# Fitting a minibinder to an IrrE N-terminal-like domain

A site made of exposed strands, loops and the edge of a helical region sets a mixed chemical problem: a binder has to cover aromatic and aliphatic side chains without leaving the neighbouring acids and amides short of partners. Here that site belonged to an IrrE N-terminal-like domain-containing protein, and the binder was a three-helix design of 63 residues. Every structure and effect described below was computed, with the outcomes judged from predicted interfaces, and none was measured.

Target sequence: MPMKLDQLCKEFGVELCLFDASDWHSSGFYNPITKVLGVDVNLSEQEQKQVALHELQHKNHFPYQYQLFRERCELDANRNMIHHLLKEELEIAEDHTQFNYLVFMEKYKLKTIADEAMIKEEYLNLVG

Starting binder: QPPRRFSRREFARYSYRRFREVLARLGGSTERRRLQAYFVRAIREFMGRGAAREFLRLALEER

Here is the predicted structure of the unmutated complex.
């Protein structure tokens, strides 16, 4: 059964705060020092979960590492989010061979070539 | 229980307060300055200049 956002935050030991991020550059912000995770209140619950999964992976990125390798850290956070969602989809699916990555991308609003490549790679990692 | 909901100003204020609580537990002034500078920069890069400006306003008010 797919994990709800509040359960996800409880398992990670972080405090979830919803806030109006409409004028900010990001839909979420995780502070690993305070363990406060802020997520845009204006997003749907599923979108908020995707933001949370992305932001929580930054707990594994040291501040110095992020300053030097920002793009790599962001790709890693995105891959972690995709991995989690794909794992949940495959647990629900009766037949993994009927997995359709285009349907998955539309459902979770994943649109980039990098997203597509990550989905294909993570699918092989999970079923392969 | 449902997560607490914040306006942007309320969230900036709460985030600053939680950060101050952590800083109060650190002994070394050099480490505190380094973490403070990192936190302000991260706020600017992830959440934008508006959030960073709100942090600065709150810091000046609380002196």
């Amino acid at each position: 059964m797919p994990m709800k956002l509040d359960q996800l935050c409880k398992e990670f030991g972080v405090e979830l705060c919803l806030f109006d991020a409409s004028d900010w550059h990001s839909s979420g912000f995780y502070n690993p020092i305070t363990k406060v995770l802020g997520v845009d209140v204006n997003l749907s619950e599923q979108e908020q979960k995707q933001v949370a999964l992305h932001e929580l992976q930054h707990k594994n990125h040291f501040p110095y590492q992020y300053q030097l390798f920002r793009e790599r850290c962001e790709l890693d956070a995105n891959r972690n989010m995709i991995h989690h969602l794909l794992k949940e989809e495959l647990e629900i699916a009766e037949d993994h061979t009927q997995f359709n990555y285009l349907v998955f991308m539309e459902k979770y609003k994943l649109k980039t070539i990098a997203d597509e490549a990550m989905i294909k790679e993570e699918y092989l990692n999970l079923v392969g | 229980q449902p997560p607490r909901r914040f306006s942007r100003r309320e969230f900036a204020r709460y985030s600053y307060r939680r950060f101050r609580e952590v800083l109060a537990r650190l002994g070394g002034s050099t480490e505190r300055r380094r973490l403070q500078a990192y936190f302000v920069r991260a706020i600017r890069e992830f959440m934008g200049r508006g959030a960073a400006r709100e942090f600065l306003r709150l810091a000046l008010e609380e002196r």

In the starting model, the binder's N-terminal loop made backbone hydrogen bonds to target Leu18 and Asp20. Helix 1 lay over the strands, with salt bridges to target Glu15 and Asp23, while helix 2 reached target Phe29, Pro63, Tyr66 and Arg70.

## Trial 1: S15Q and V22L

S15Q and V22L together improved predicted binding. Binder Ser15 had made no consistent contact, whereas the longer Gln15 lay against target Phe29 and hydrogen-bonded to Asn31. Binder Leu22 only grazed target Ile33, where valine had touched both Ile33 and Thr34. Glutamine's reach is the likelier explanation, though it was not tested alone. This variant became the current lead.

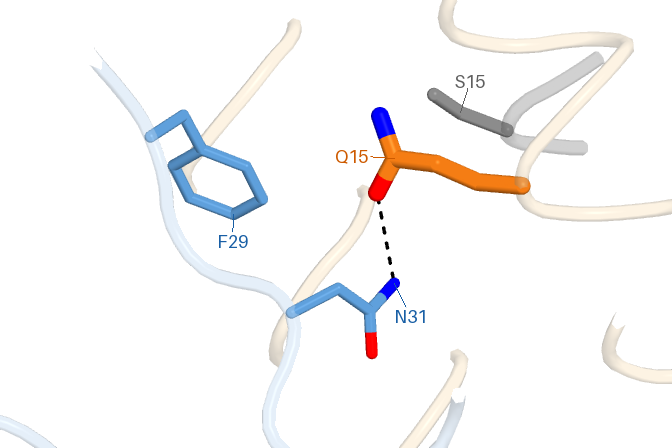
S15Q beside target Phe29 and Asn31, with the old side chain gray, the new one orange and target residues blue. Here and below, any dashes link polar atoms that lie close in one sampled model; some don't hold up in repeat predictions, and the text doesn't count them.

## Trial 2: F11L and F39Y

With F11L and F39Y, predicted affinity was lower. Binder Leu11 kept target Cys17 and Phe19 but traded Val36 and Gly38 for Phe29. Binder Tyr39 sat on target Ile33 and Thr34 as phenylalanine had, with no hydrogen bond to the target from its hydroxyl. The smaller leucine may have covered the strands less fully. The pair was set aside.

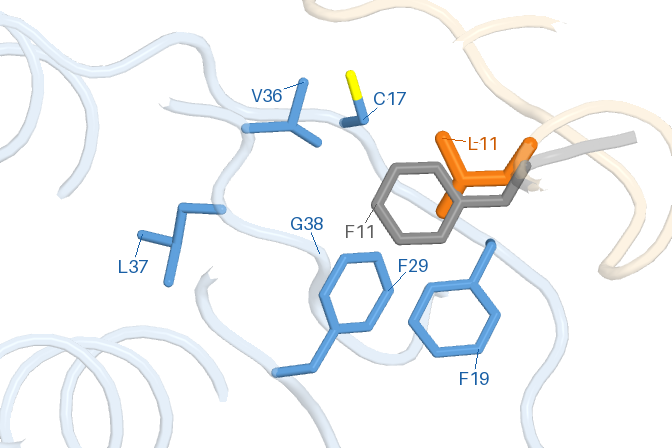
F11L among target Cys17, Phe19, Phe29, Val36 and Gly38.

## Trial 3: R18K and F39Y

Combining R18K with F39Y greatly reduced predicted binding, and the complex could not be modelled reliably. Binder Arg18 had formed a salt bridge with target Glu15 while resting on Thr34 and Val36. Lysine keeps the charge but lacks the broad guanidinium group, which may have mattered, although the tyrosine on target Ile33 and Thr34 could also have contributed.

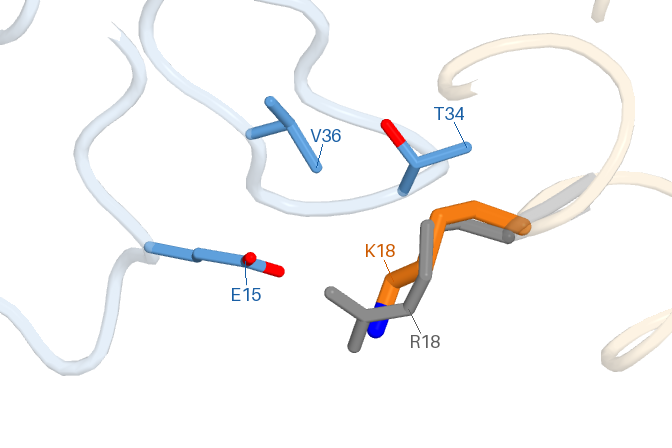
R18K near target Glu15, Thr34 and Val36.

## Trial 4: F19Y, L22A and R41K

F19Y, L22A and R41K were expected to hurt as a set. Binder Phe19 had covered target Ile33, but Tyr19 merely brushed Thr34, and Ala22 offered Ile33 little. Binder Lys41 gained a contact with target Tyr66. Poorer nonpolar packing between helix 1 and the Ile33 loop may have outweighed that gain.

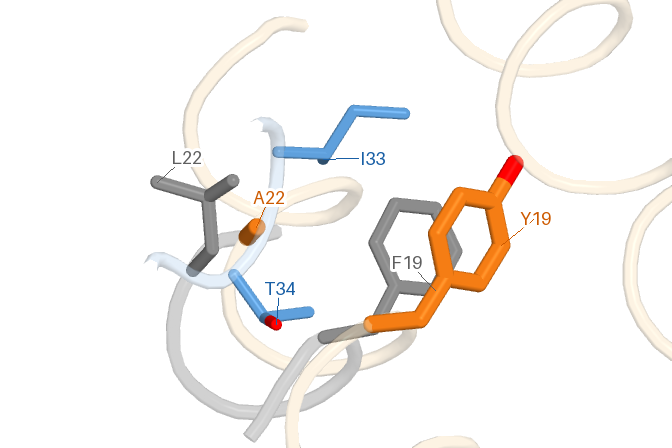
F19Y and L22A beside target Ile33 and Thr34.

## Trial 5: R8K, Y14H and F19L

After R8K, Y14H and F19L, predicted affinity was far lower, with no trustworthy binding mode. In the current lead, binder Arg8 paired with target Asp23 and lay against Phe19 and Trp24. Binder Tyr14 hydrogen-bonded to target Glu15, and binder Phe19 covered target Ile33. All three replacements were smaller, and any could have been responsible.

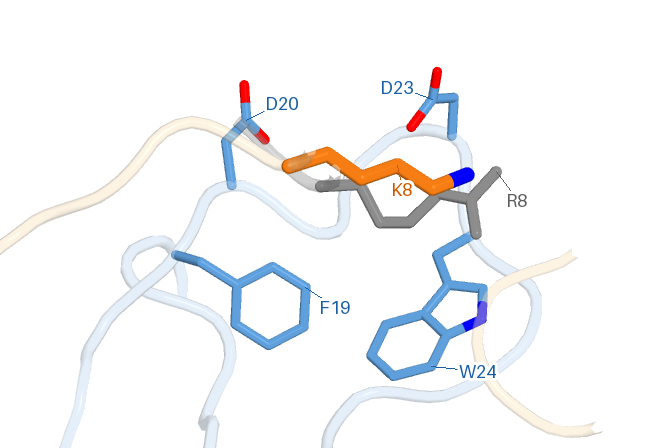
R8K with target Phe19, Asp20, Asp23 and Trp24.

## Trial 6: R4L, R8P and A42G

The mutations R4L, R8P and A42G sharply reduced predicted binding and left the binder's placement uncertain. Binder Arg4 and Ala42 had hardly touched the target, but proline could not reproduce Arg8's salt bridge to target Asp23. Proline and glycine may also have unsettled their helices.

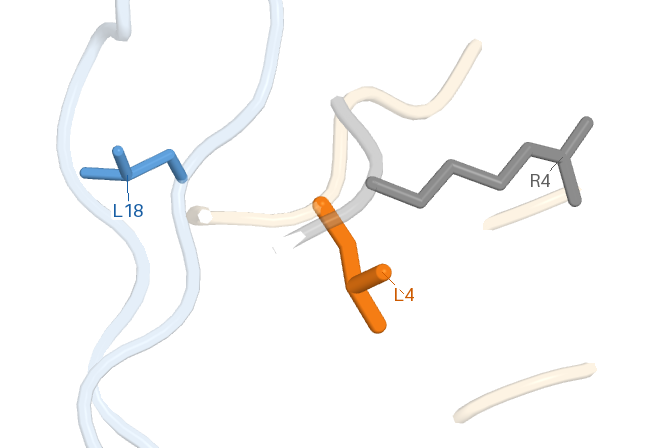
R4L near target Leu18, with the variant superimposed on the earlier design's pose.

## Trial 7: R4S and F11M

R4S with F11M gave lower predicted affinity. Binder Ser4 made a backbone hydrogen bond to target Leu18, which needs no particular side chain. Binder Met11 behaved like the earlier leucine, reaching target Phe29 but giving up Val36 and Gly38, and binder Tyr14 also lost target Val36. Thinner coverage of that strand is a plausible cause.

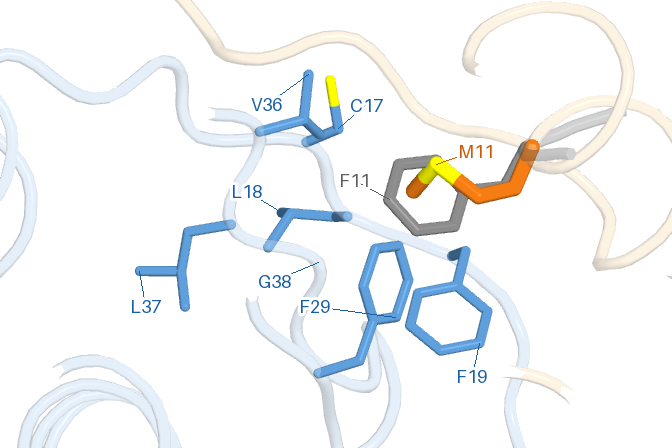
F11M among target Cys17, Phe19, Phe29, Val36 and Gly38.

## Trial 8: F19Y and F39G

Pairing F19Y with F39G was expected to hurt badly, and no dependable complex emerged. Both binder phenylalanines had contacted target Ile33, with Phe39 also covering Thr34. Deleting one ring and making the other more polar probably weakened the hold on this loop from two sides.

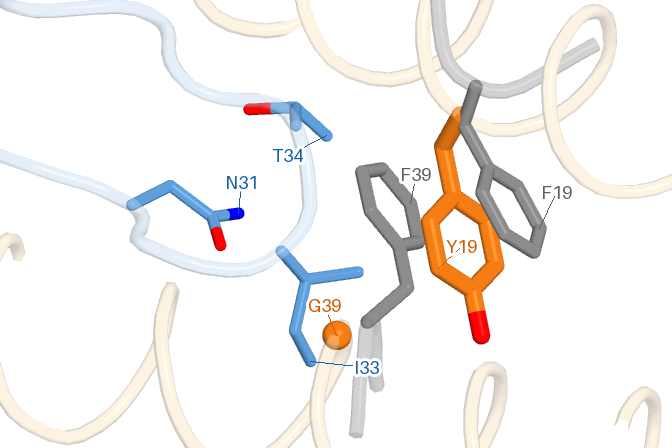
F39G and F19Y around target Asn31, Ile33 and Thr34.

## Trial 9: F6H, L22F and Y38F

Predicted binding with F6H, L22F and Y38F was much reduced, leaving no credible pose to inspect. Binder Phe6 had rested on target Cys17 and Phe19, a nonpolar patch that histidine may suit poorly. The other mutations added bulk near target Ile33 and took the hydroxyl from a ring lying on Ile33 and Pro63. Their effects could not be separated.

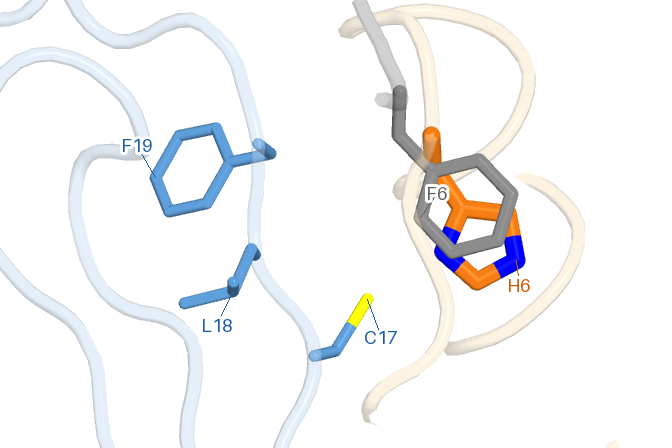
F6H beside target Cys17, Leu18 and Phe19.

## Trial 10: R8L, Q15A and Y38F

R8L, Q15A and Y38F lowered predicted affinity steeply, and the docking was again unresolved. Leucine could not pair with target Asp23, nor alanine hydrogen-bond to target Asn31, so the loss of these polar anchors is a reasonable explanation. The part played by binder Tyr38's hydroxyl remained unclear.

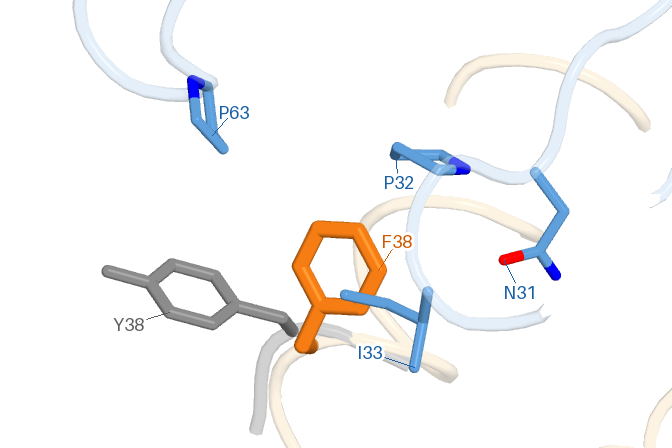
Y38F near target Asn31, Pro32, Ile33 and Pro63, with the variant overlaid on the earlier design's pose.

## Trial 11: F11L, F39Y and A51F

With F11L, F39Y and A51F, predicted binding improved. Binder Ala51 had lacked a lasting contact, but Phe51 reached from helix 3 to target Trp24 and Phe29. Binder Leu11 again exchanged target Val36 and Gly38 for Phe29, and binder Tyr39 now hydrogen-bonded to target Asn31.

Trial 2 had tested the same variant without A51F, so the reversal can be assigned to that mutation in this background, probably because it completed an aromatic cluster. All three mutations entered the current lead.

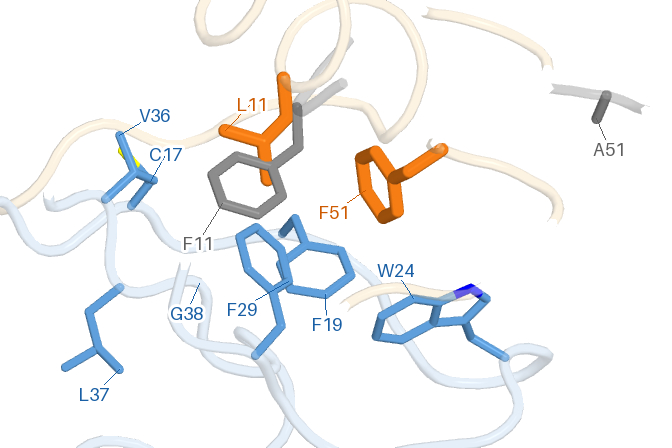
F11L and A51F with target Cys17, Phe19, Trp24, Phe29 and Val36.

## Trial 12: R8E and L22V

R8E and L22V reduced predicted binding. Binder Glu8 hydrogen-bonded to target Trp24 but lost arginine's aromatic packing and its salt bridge to Asp23. Binder Val22 only skimmed target Ile33, where leucine had covered Ile33 and Thr34. Placing an acid near target Asp20 and Asp23 was probably unfavorable.

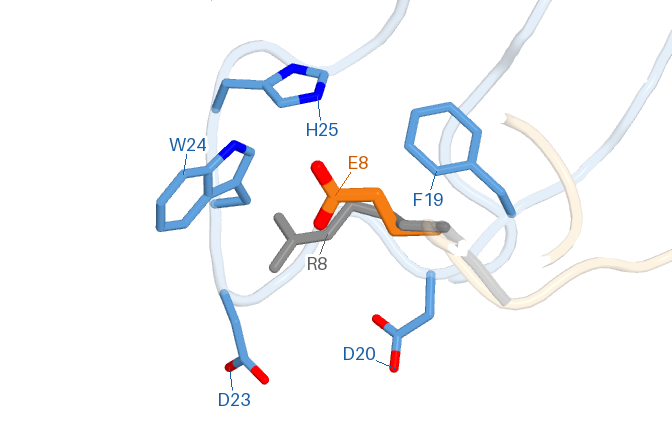
R8E near target Phe19, Asp20, Asp23 and Trp24.

## Trial 13: R8Q and Y38I

For R8Q with Y38I, predicted affinity was much lower. Binder Gln8 kept the packing on target Phe19 and Trp24 and hydrogen-bonded to Asp23 and the Asp20 backbone, but carried no charge. Binder Ile38 lost target Pro63 and scarcely reached Ile33. The missing salt bridge, the missing ring or both could account for the drop.

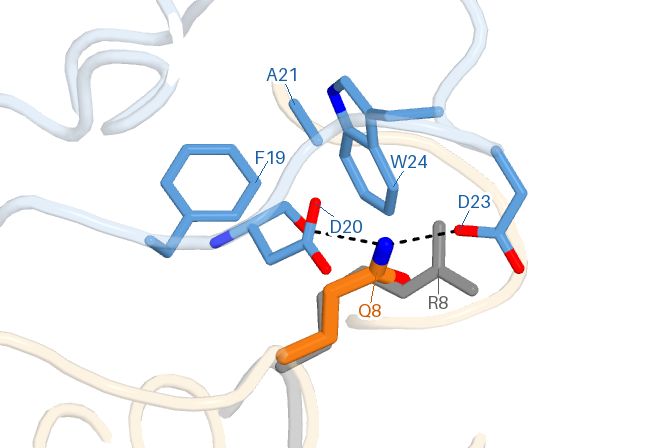
R8Q beside target Phe19, Asp20, Asp23 and Trp24.

## Trial 14: L22V and A42I

L22V and A42I raised predicted affinity. Binder Ala42 had made only glancing contacts with target Ile33 and Pro63, while the larger Ile42 settled against Pro32 and Ile33. Binder Val22 kept target Ile33 but lost Thr34, and binder Phe19 regained Ile33. Better filling around this loop seems the likely benefit, although A42I was not isolated. Both mutations passed into the current lead.

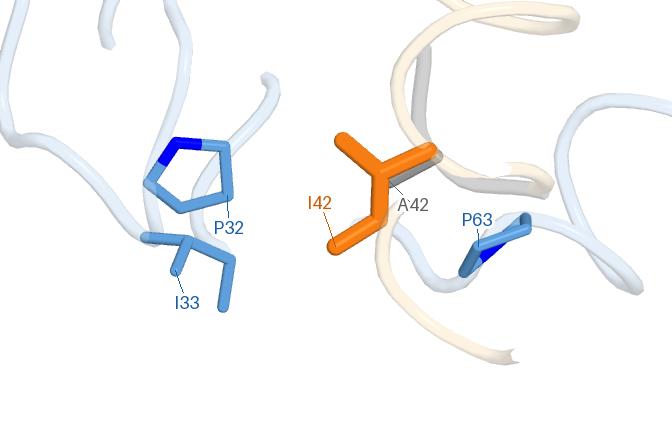
A42I with target Pro32, Ile33 and Pro63.

## Trial 15: R4Y and F46M

Together, R4Y and F46M were expected to hurt considerably. Binder Tyr4 preserved the backbone hydrogen bond to target Leu18. Binder Met46 kept target His61, Pro63 and Tyr66 but lost His58 and Phe62, suggesting that a flexible chain filled this ring-lined pocket less well than phenylalanine.

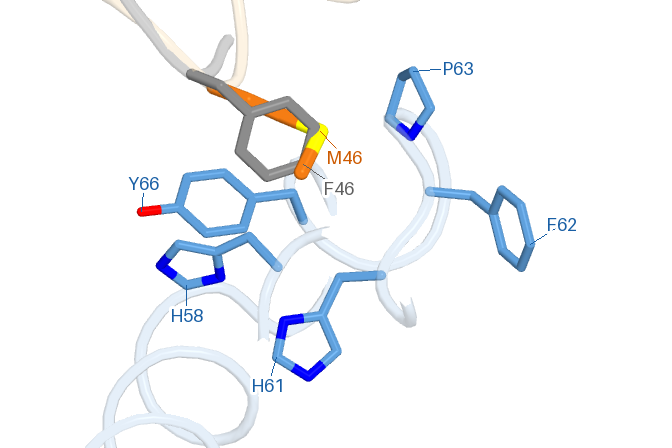
F46M among target His58, His61, Phe62, Pro63 and Tyr66.

## Trial 16: R5M and F19N

R5M with F19N left predicted binding greatly reduced. Binder Met5 touched target Val41 as arginine had, but binder Asn19 lost target Ile33 and only grazed Thr34. The hydrogen bond from binder Gln15 to target Asn31 also disappeared. A small polar residue appears to have been a poor substitute for the ring.

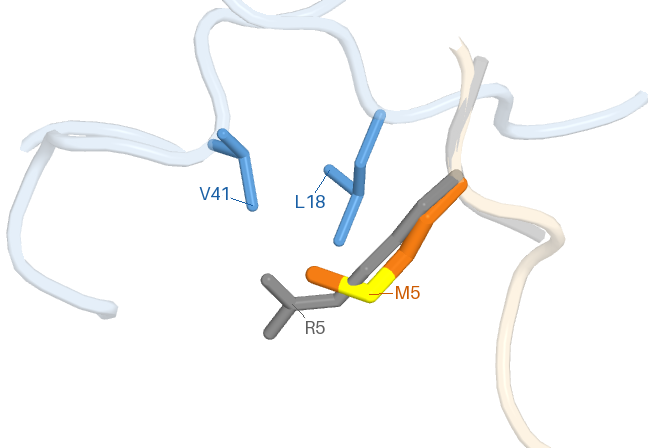
R5M beside target Leu18 and Val41.

## The final design and what the target wants

The best design came from trial 14. It carried F11L, S15Q, F39Y, A42I and A51F, with position 22 back at valine. Its interface was modelled with confidence, and its predicted affinity was far higher than that of the starting binder.

Final binder: QPPRRFSRRELARYQYRRFREVLARLGGSTERRRLQAYYVRIIREFMGRGFAREFLRLALEER

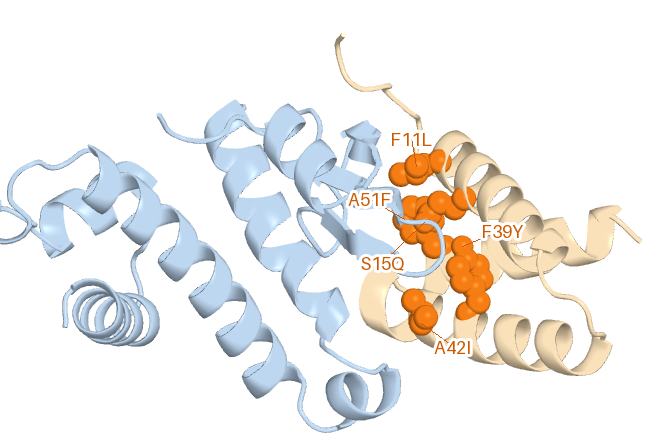
The final complex, with the target pale blue, the binder pale orange and side chains that differ from the start as orange spheres.

The predictions favor broad nonpolar coverage held in register by a few polar contacts. On the binder, that means phenylalanine at 51 for target Trp24 and Phe29, phenylalanine at 46 for the pocket between target His58 and Tyr66, and Phe6 on target Cys17 beside the backbone pairing with Leu18. The target's Ile33 loop was best enclosed by binder Phe19, Val22, Tyr39 and Ile42, with binder Tyr38 on target Pro63. Binder Leu11 and Tyr39 were favored only in the company of Phe51.

The preferred polar partners were binder Arg8 for target Asp23, binder Tyr14 and Arg18 for target Glu15, and binder Gln15 for target Asn31. Binder Glu45 also paired with target Arg70, though it was never varied.

The predictions argue against replacing the arginines at binder positions 8 and 18, even with lysine, against polar groups at 19, against shrinking the rings at 38 and 46, and against glycine or proline in the contacting helices. Because mutations were tested in groups, most of these preferences remain inferences, with Phe51 the most directly supported.